Minibinder design against phosphoribosylglycinamide formyltransferase

The starting design was a 66-residue helical minibinder, modelled against phosphoribosylglycinamide formyltransferase from Sphingomonadales. All structures, and all judgments of whether a substitution strengthened, weakened or preserved binding, were computed rather than measured.

Target sequence: MSSDPENLLEKVRERALALPAAAEKLSHGAPGFYVEKGKFFAYFSDDHHGCGITALLVKTSGLEEQAMLIEADPALYYRPPYLGPYGWIGLRLDQGAPDWDHVNDWLVKSWRMSAPRKLADAF

Starting design: SNNGFKLTAETLREIVRSVLEEAGRPLSEEEAIDLTLFMIEVQGYEYDVSEEELRERIREVLRSLQ

The predicted pose of the binder on its target:
Amino acid sequence: MSSDPENLLEKVRERALALPAAAEKLSHGAPGFYVEKGKFFAYFSDDHHGCGITALLVKTSGLEEQAMLIEADPALYYRPPYLGPYGWIGLRLDQGAPDWDHVNDWLVKSWRMSAPRKLADAF
Amino acid sequence: SNNGFKLTAETLREIVRSVLEEAGRPLSEEEAIDLTLFMIEVQGYEYDVSEEELRERIREVLRSLQ
Repeated sequence: MSSDPENLLEKVRERALALPAAAEKLSHGAPGFYVEKGKFFAYFSDDHHGCGITALLVKTSGLEEQAMLIEADPALYYRPPYLGPYGWIGLRLDQGAPDWDHVNDWLVKSWRMSAPRKLADAF
Repeated sequence: SNNGFKLTAETLREIVRSVLEEAGRPLSEEEAIDLTLFMIEVQGYEYDVSEEELRERIREVLRSLQ
């Protein structure tokens, strides 16, 4: 089943760690993906504190983009707690089979916002 | 050099306030500290003190907001 959290995490990890200088670390009980000498660009959230949602947390360009995405597809996008006020979005992975090319596009976008400028420009 | 965002006293207060607001319930002091550290780490803020000293600074902010 594509809803198996361990299988979903493996597919996220594979794509996230393919990005330049990407690394993984457990942060506050969840797998986080960050750029060495940069910032975190993604989190894998599995039933975070009983919310019942399995999702990829990634950055958007800000609160306006976040709101627009949620309005356009509230079954796919939601405002995550704590990170939401800073423009992150939750991309649900538990609503049938994820579109992994779309997930990858989000990972790349978030990575570009999180990587040092010279590294991002070189990619 | 790679310039991250430096953690200022004002930014720390803003993060603590955001954590308390997002919780929607009273948090224990330890819960609020852990969430604040999470937010500092995720947002990539730089600080030049130990994590233990940062925890104490967060505790001081929490008590000042009481």

The binder met the target mainly through helix 2. Its Leu35, Phe38, Met39, Val42 and Gln43 lay across a largely aromatic and aliphatic surface formed by the target's loop residues His28, Tyr82, Leu83 and Tyr86 and strand residues Tyr43 and Trp88. From the same helix, Glu41 made a salt bridge to target Lys25, hydrogen-bonded to Ser27 and rested against Phe40. On helix 1, Glu22 paired with target Arg79, hydrogen-bonded to the backbone of Tyr82 and lay against Tyr82 and Pro85. Phe5, in a binder loop, leaned on target Lys39. This design was the first reference, and each later design was made from, and compared with, the best one so far.

1. The V19R design was predicted to bind much more weakly and was not kept. Val19, on binder helix 1, had only grazed target Tyr82. The arginine variant could not be placed reliably on the target, so there were no new contacts to interpret. A long, charged side chain may have been hard to accommodate where a small hydrophobic one had sat.

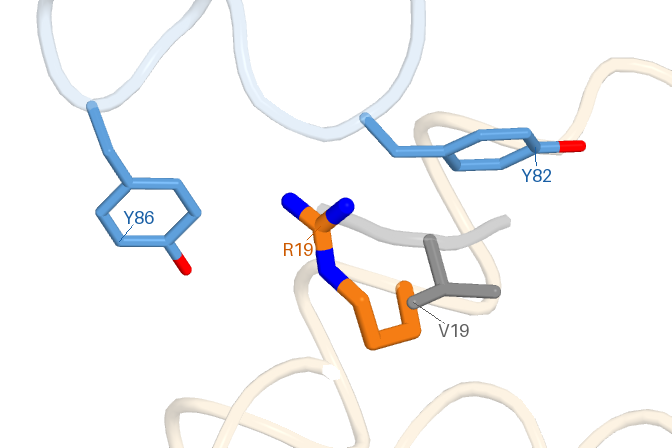
V19R is shown near target Tyr82 and Tyr86, with the old side chain in gray, the new one in orange and target residues in blue. These views use one predicted model apiece and draw its polar contacts as dashes; the text follows the consensus of the predictions, so the two can differ.

2. With E22D and L35H together, the design was predicted to bind more weakly, and the reference stood. Asp22 kept the backbone hydrogen bond to target Tyr82 and the packing on Tyr82 and Pro85, but lost the salt bridge to Arg79, plausibly because aspartate is one carbon shorter. On helix 2, His35 still met target Tyr82 but gave up leucine's contact with His28. Either loss could have contributed.

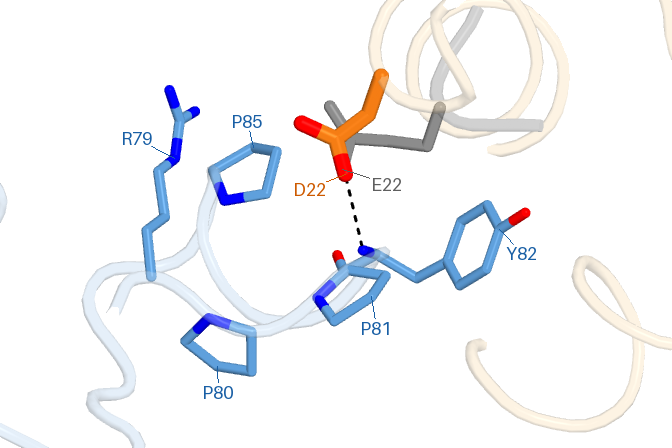
E22D is shown beside target Arg79, Pro80, Pro81, Tyr82 and Pro85.

3. D34E and E41S gave a design predicted to bind far more weakly, and both were dropped. Binder Asp34 had been in only marginal contact with target His28, whereas Glu41 had engaged Lys25, Ser27 and Phe40. No dependable pose emerged for the variant. Serine has neither the charge nor the reach of glutamate, which made E41S the likelier cause, although the substitutions were not tested separately.

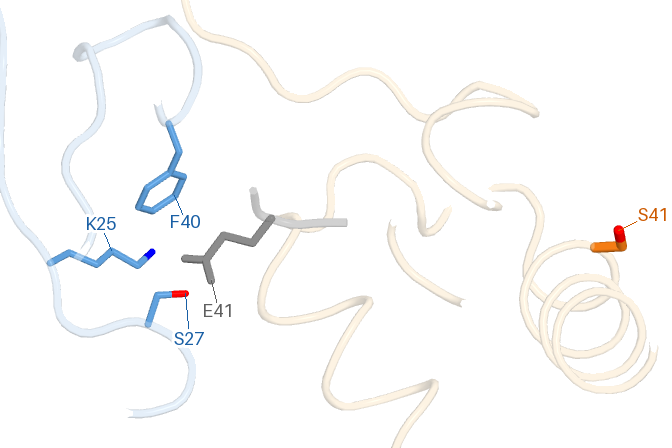
E41S is shown with target Lys25, Ser27 and Phe40, with the variant laid onto the earlier design's pose.

4. The design carrying I15V and S18V was predicted to bind more tightly and became the reference. Both positions lay on helix 1. Val15, like the isoleucine before it, only brushed target Tyr86. Ser18 had skimmed target Pro85 and Tyr86, while Val18 settled against Pro85, and binder Gln43 gained a hydrogen bond to target Trp88. A nonpolar side chain suits a proline ring better than a hydroxyl does, which may explain the gain, but the credit belonged to the pair.

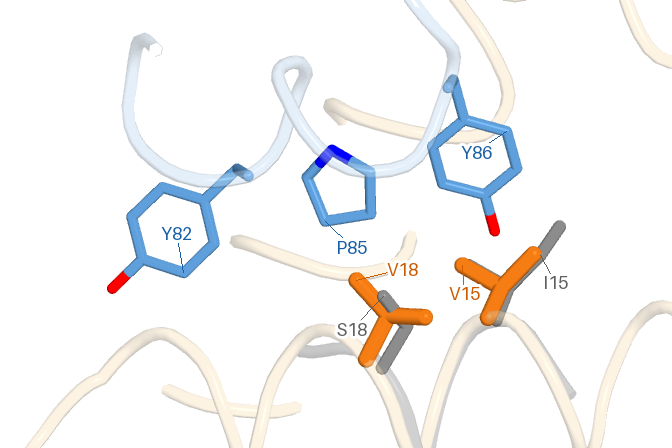
S18V and I15V are shown with target Tyr82, Pro85 and Tyr86.

5. With M39V, the design was predicted to bind much more tightly, and it replaced the reference. Met39, on helix 2, had touched target Tyr82, Leu83 and Tyr86. Val39 kept the tyrosines and no longer reached Leu83, so the contacts alone did not explain the gain. Possibly the compact valine let the helix seat more comfortably, or gave up less freedom on binding than a flexible methionine.

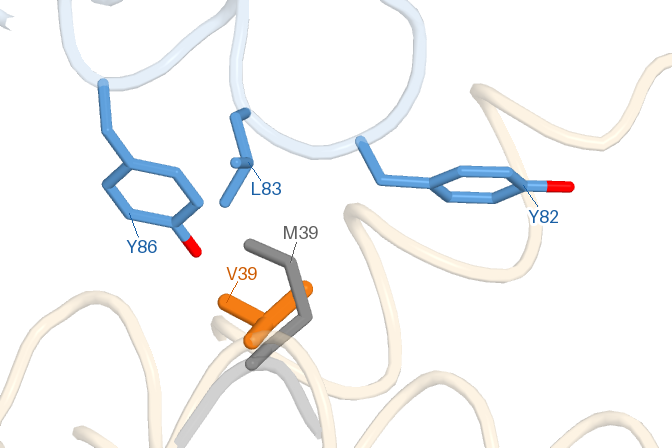
M39V is shown against target Tyr82, Leu83 and Tyr86.

6. The F38Y design was predicted to bind much more weakly and was set aside. Phe38, on helix 2, had nestled against target His28, Tyr43 and Leu83, and with tyrosine there the binder's placement became uncertain. The added hydroxyl may have been difficult to accommodate in this version of the interface, but no reliable structure was available to show it.

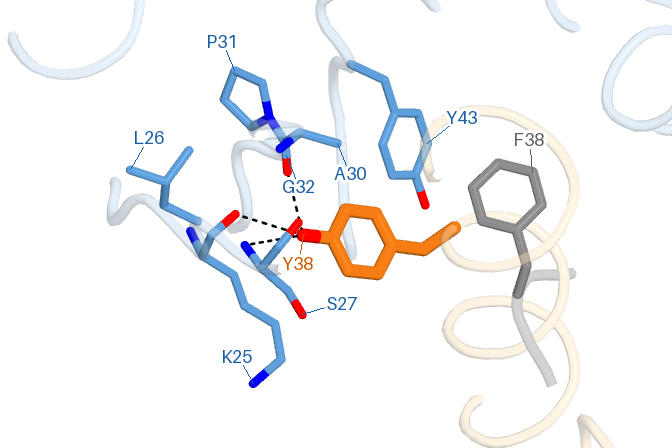
F38Y is shown with target residues including Lys25, Ser27, Pro31 and Tyr43.

7. L62V left predicted binding about the same and was not carried forward. Neither leucine nor valine at this helix 3 position made lasting contact with the target. Elsewhere, binder Val18 lost a contact with target Tyr86 that it had in the reference, at no evident cost.

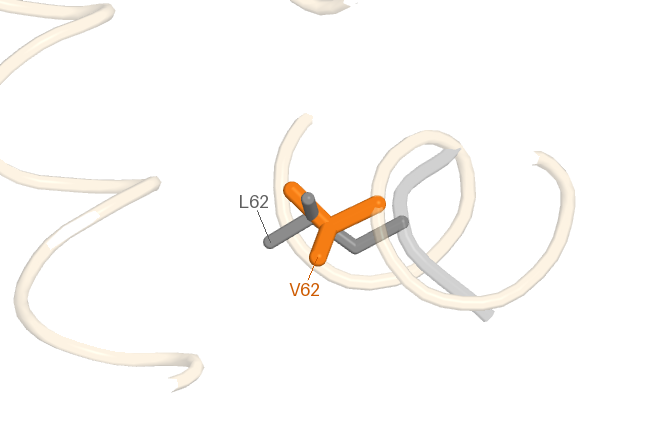
L62V is shown with no target residue close enough to be drawn.

8. The S28T design was predicted to bind about as tightly as the reference, which stayed in place. Position 28 sat in a binder loop and did not engage the target with either side chain, consistent with an exchange between small hydroxyl-bearing residues having little effect.

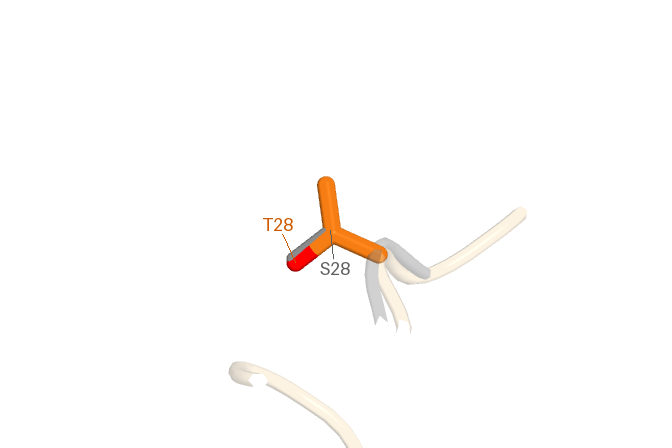
S28T is shown, with no target residue near enough to appear.

9. Combining E22V and Q43I gave a design predicted to bind more weakly, and neither was retained. Val22 lay against target Pro81 and Tyr82, but lacked glutamate's salt bridge to Arg79 and hydrogen bond to the Tyr82 backbone. Ile43 packed against target Leu83, Tyr86 and Trp88, but forfeited glutamine's hydrogen bond to Trp88. Binder Val42 also picked up target Phe40, and the Gly44 backbone hydrogen-bonded to target Lys39. These additions apparently did not make up for the polar interactions lost.

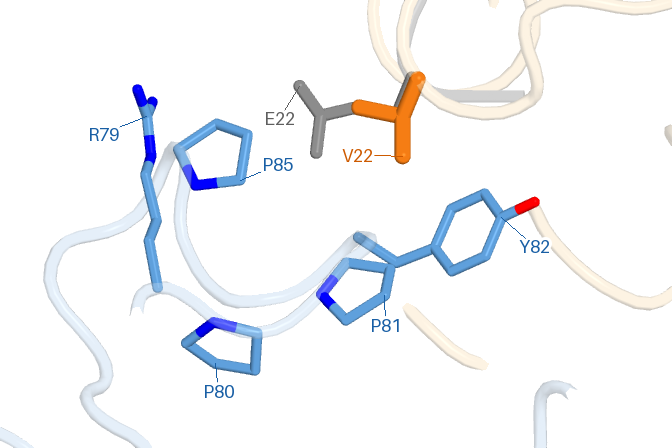
E22V is shown near target Arg79, Pro81, Tyr82 and Pro85.

10. The V42L design was predicted to bind more tightly and was adopted as the reference. In the preceding reference, Val42 on helix 2 had contacted target Leu83 and Trp88. Leu42 held those and extended to Phe40 and Tyr43. The longer aliphatic side chain probably filled this aromatic-lined hollow more completely, without bringing in a polar group that needed a partner.

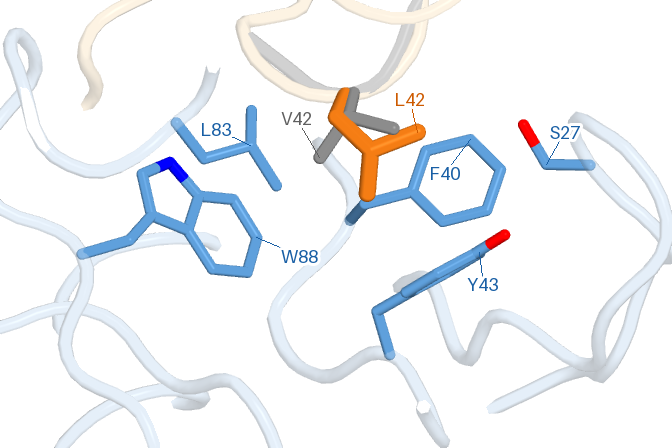
V42L is shown among target Ser27, Phe40, Tyr43, Leu83 and Trp88.

11. With F38I and E41Y, the design was predicted to bind far more weakly and was discarded. Ile38 retained target His28 but lost Tyr43 and Leu83. Tyr41 hydrogen-bonded to target Lys25 and lay against Lys25, Ser27 and Phe40, yet the salt bridge and the hydrogen bond to Ser27 were gone. Neighbouring Leu42 also came away from target Phe40 and Trp88. The pair seemed to disturb the seating of helix 2, though the share due to each was unknown.

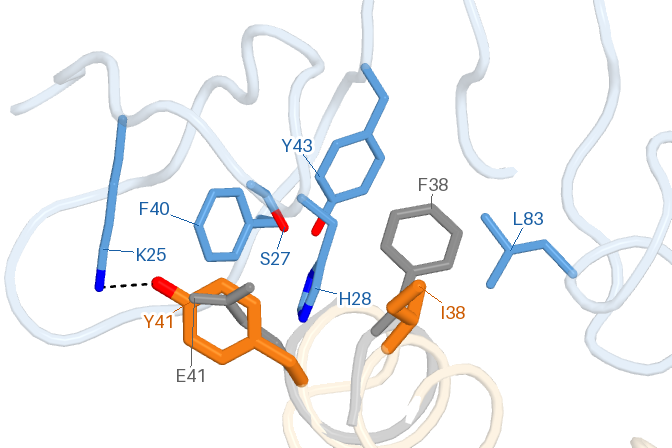
E41Y and F38I are shown with target Lys25, Ser27, His28, Phe40, Tyr43 and Leu83.

12. Q43N made no appreciable difference to predicted binding, so the reference kept glutamine. Asn43 reproduced both the packing on target Tyr86 and the hydrogen bond to Trp88. This helix 2 position appeared to accept an amide of either length.

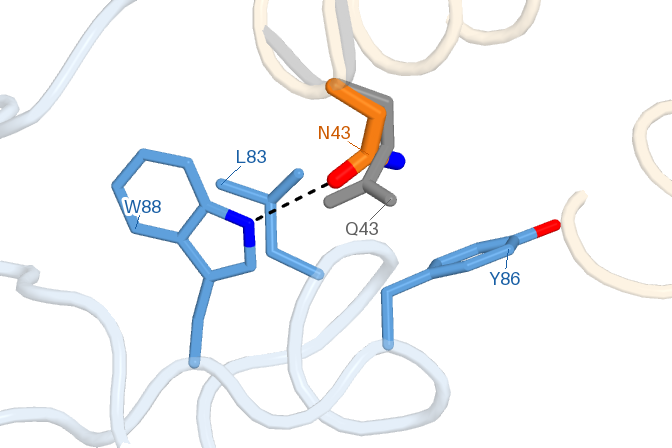
Q43N is shown beside target Leu83, Tyr86 and Trp88.

13. The G4W design was predicted to bind about as well as the reference and was not taken further. Like glycine, tryptophan in this loop near the binder's N terminus found no stable partner on the target, so its large ring apparently added nothing to the interface.

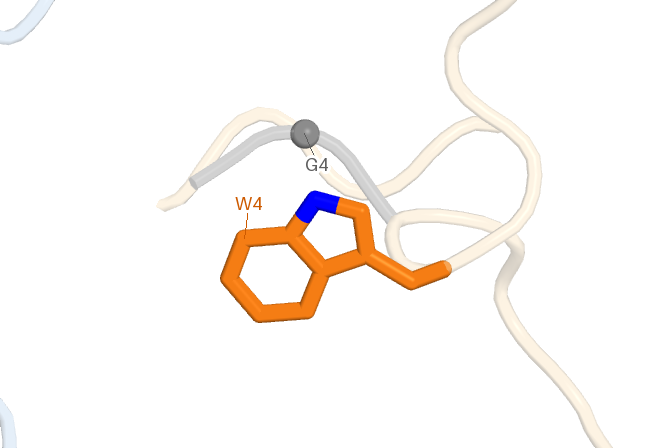
G4W is shown with the old binder laid onto the new pose and no target residue close enough to be drawn.

14. F38Y was tried again, and this time predicted binding was essentially unchanged, leaving Phe38 in the reference. Tyr38 preserved the contacts with target His28, Tyr43 and Leu83 and added His48, His49 and Tyr82, while binder Glu41 gained a hydrogen bond to target His28. The cost of partly burying a hydroxyl may have offset these additions. Only Leu42 distinguished this design from design 6, which suggested that fuller packing one helical turn away made the tyrosine tolerable.

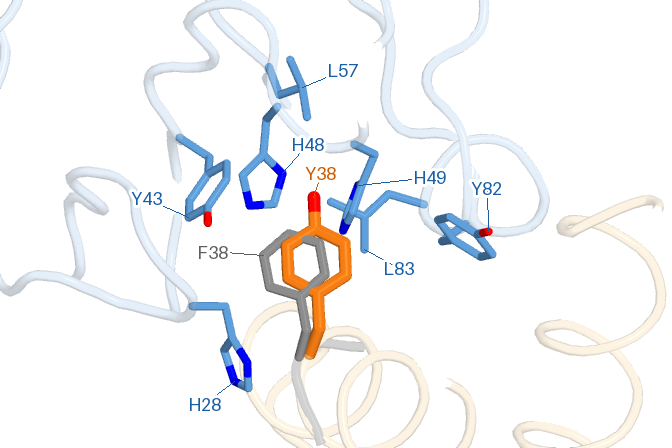
F38Y is shown among target His28, Tyr43, His48, His49, Tyr82 and Leu83.

15. E22M and Y45L produced a design predicted to bind more weakly, and the reference was unchanged. Met22 still lay against target Tyr82 and Pro85, but made neither the salt bridge to Arg79 nor the backbone hydrogen bond. In the binder loop after helix 2, Leu45 lost tyrosine's glancing contact with target Tyr86. Removal of the carboxylate seemed the more probable cause, though Y45L could not be excluded.

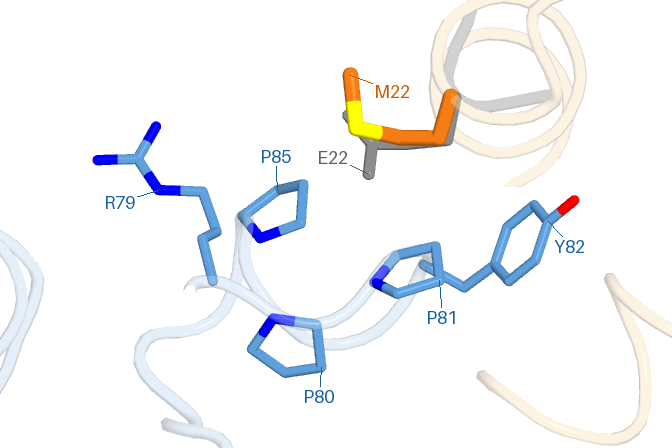
E22M is shown with target Arg79, Pro80, Pro81, Tyr82 and Pro85.

16. With E22F alone, the design was predicted to bind more weakly and was not kept. Phe22 rested on target Arg79 and Pro85, but the salt bridge was lost, as were the hydrogen bond and packing with Tyr82. This design isolated position 22 and agreed with the paired substitutions that had placed aspartate, valine or methionine there. The site appeared to favor glutamate's combination of charge and length.

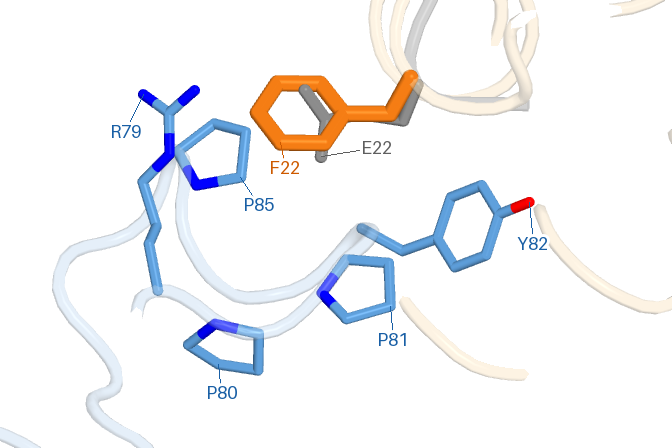
E22F is shown next to target Arg79, Pro81, Tyr82 and Pro85.

17. The N2S design was predicted to bind much as the reference did, and the substitution was left out. Asn2, in the binder's N-terminal loop, had only a faint contact with target Lys39, and Ser2 had no persistent contact. That peripheral interaction seemed to contribute little.

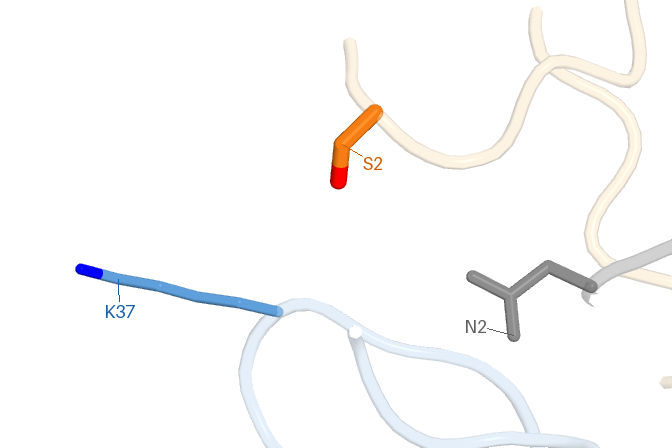
N2S is shown near target Lys37, with the old binder laid onto the new pose.

The best design overall was design 10, which carried I15V, S18V, M39V and V42L. It was predicted to bind much more tightly than the starting design, and its interface was modelled with confidence.

Final design: SNNGFKLTAETLREVVRVVLEEAGRPLSEEEAIDLTLFVIELQGYEYDVSEEELRERIREVLRSLQ

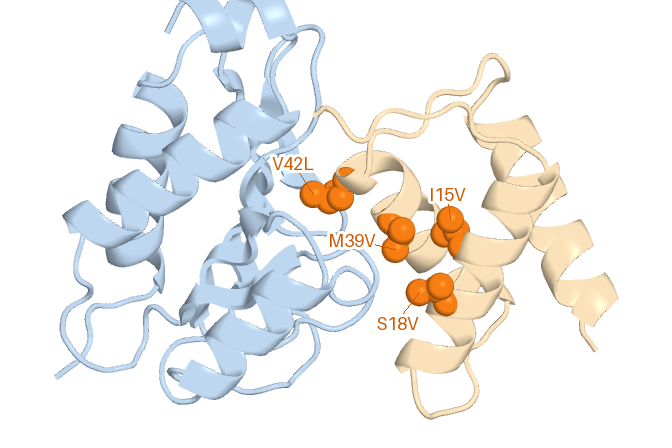
The whole final complex is shown with the target in pale blue, the binder in pale orange and the side chains that differ from the start as orange spheres.

The predictions favored a closely fitted hydrophobic face on binder helix 2. Leu35 covered target His28 and Tyr82, and an aromatic ring at position 38 spanned His28, Tyr43 and Leu83, with phenylalanine the safer choice. The preferred size depended on the site: compact valine at 39 against target Tyr82 and Tyr86, but longer leucine at 42 among Phe40, Tyr43, Leu83 and Trp88. On helix 1, small nonpolar side chains at 18 and 19 suited target Pro85, Tyr86 and Tyr82.

Around that face, the predictions favored glutamate at binder position 22 for target Arg79 and the Tyr82 backbone, and an amide at 43 for target Trp88. They also supported glutamate at 41 for target Lys25 and Ser27, although that position was only changed alongside others. Substitutions at binder positions 2, 4, 28 and 62 offered no predicted benefit. The changes to avoid were arginine at 19, tyrosine at 38 without Leu42, and shortening or neutralizing either interface glutamate, even in exchange for new packing.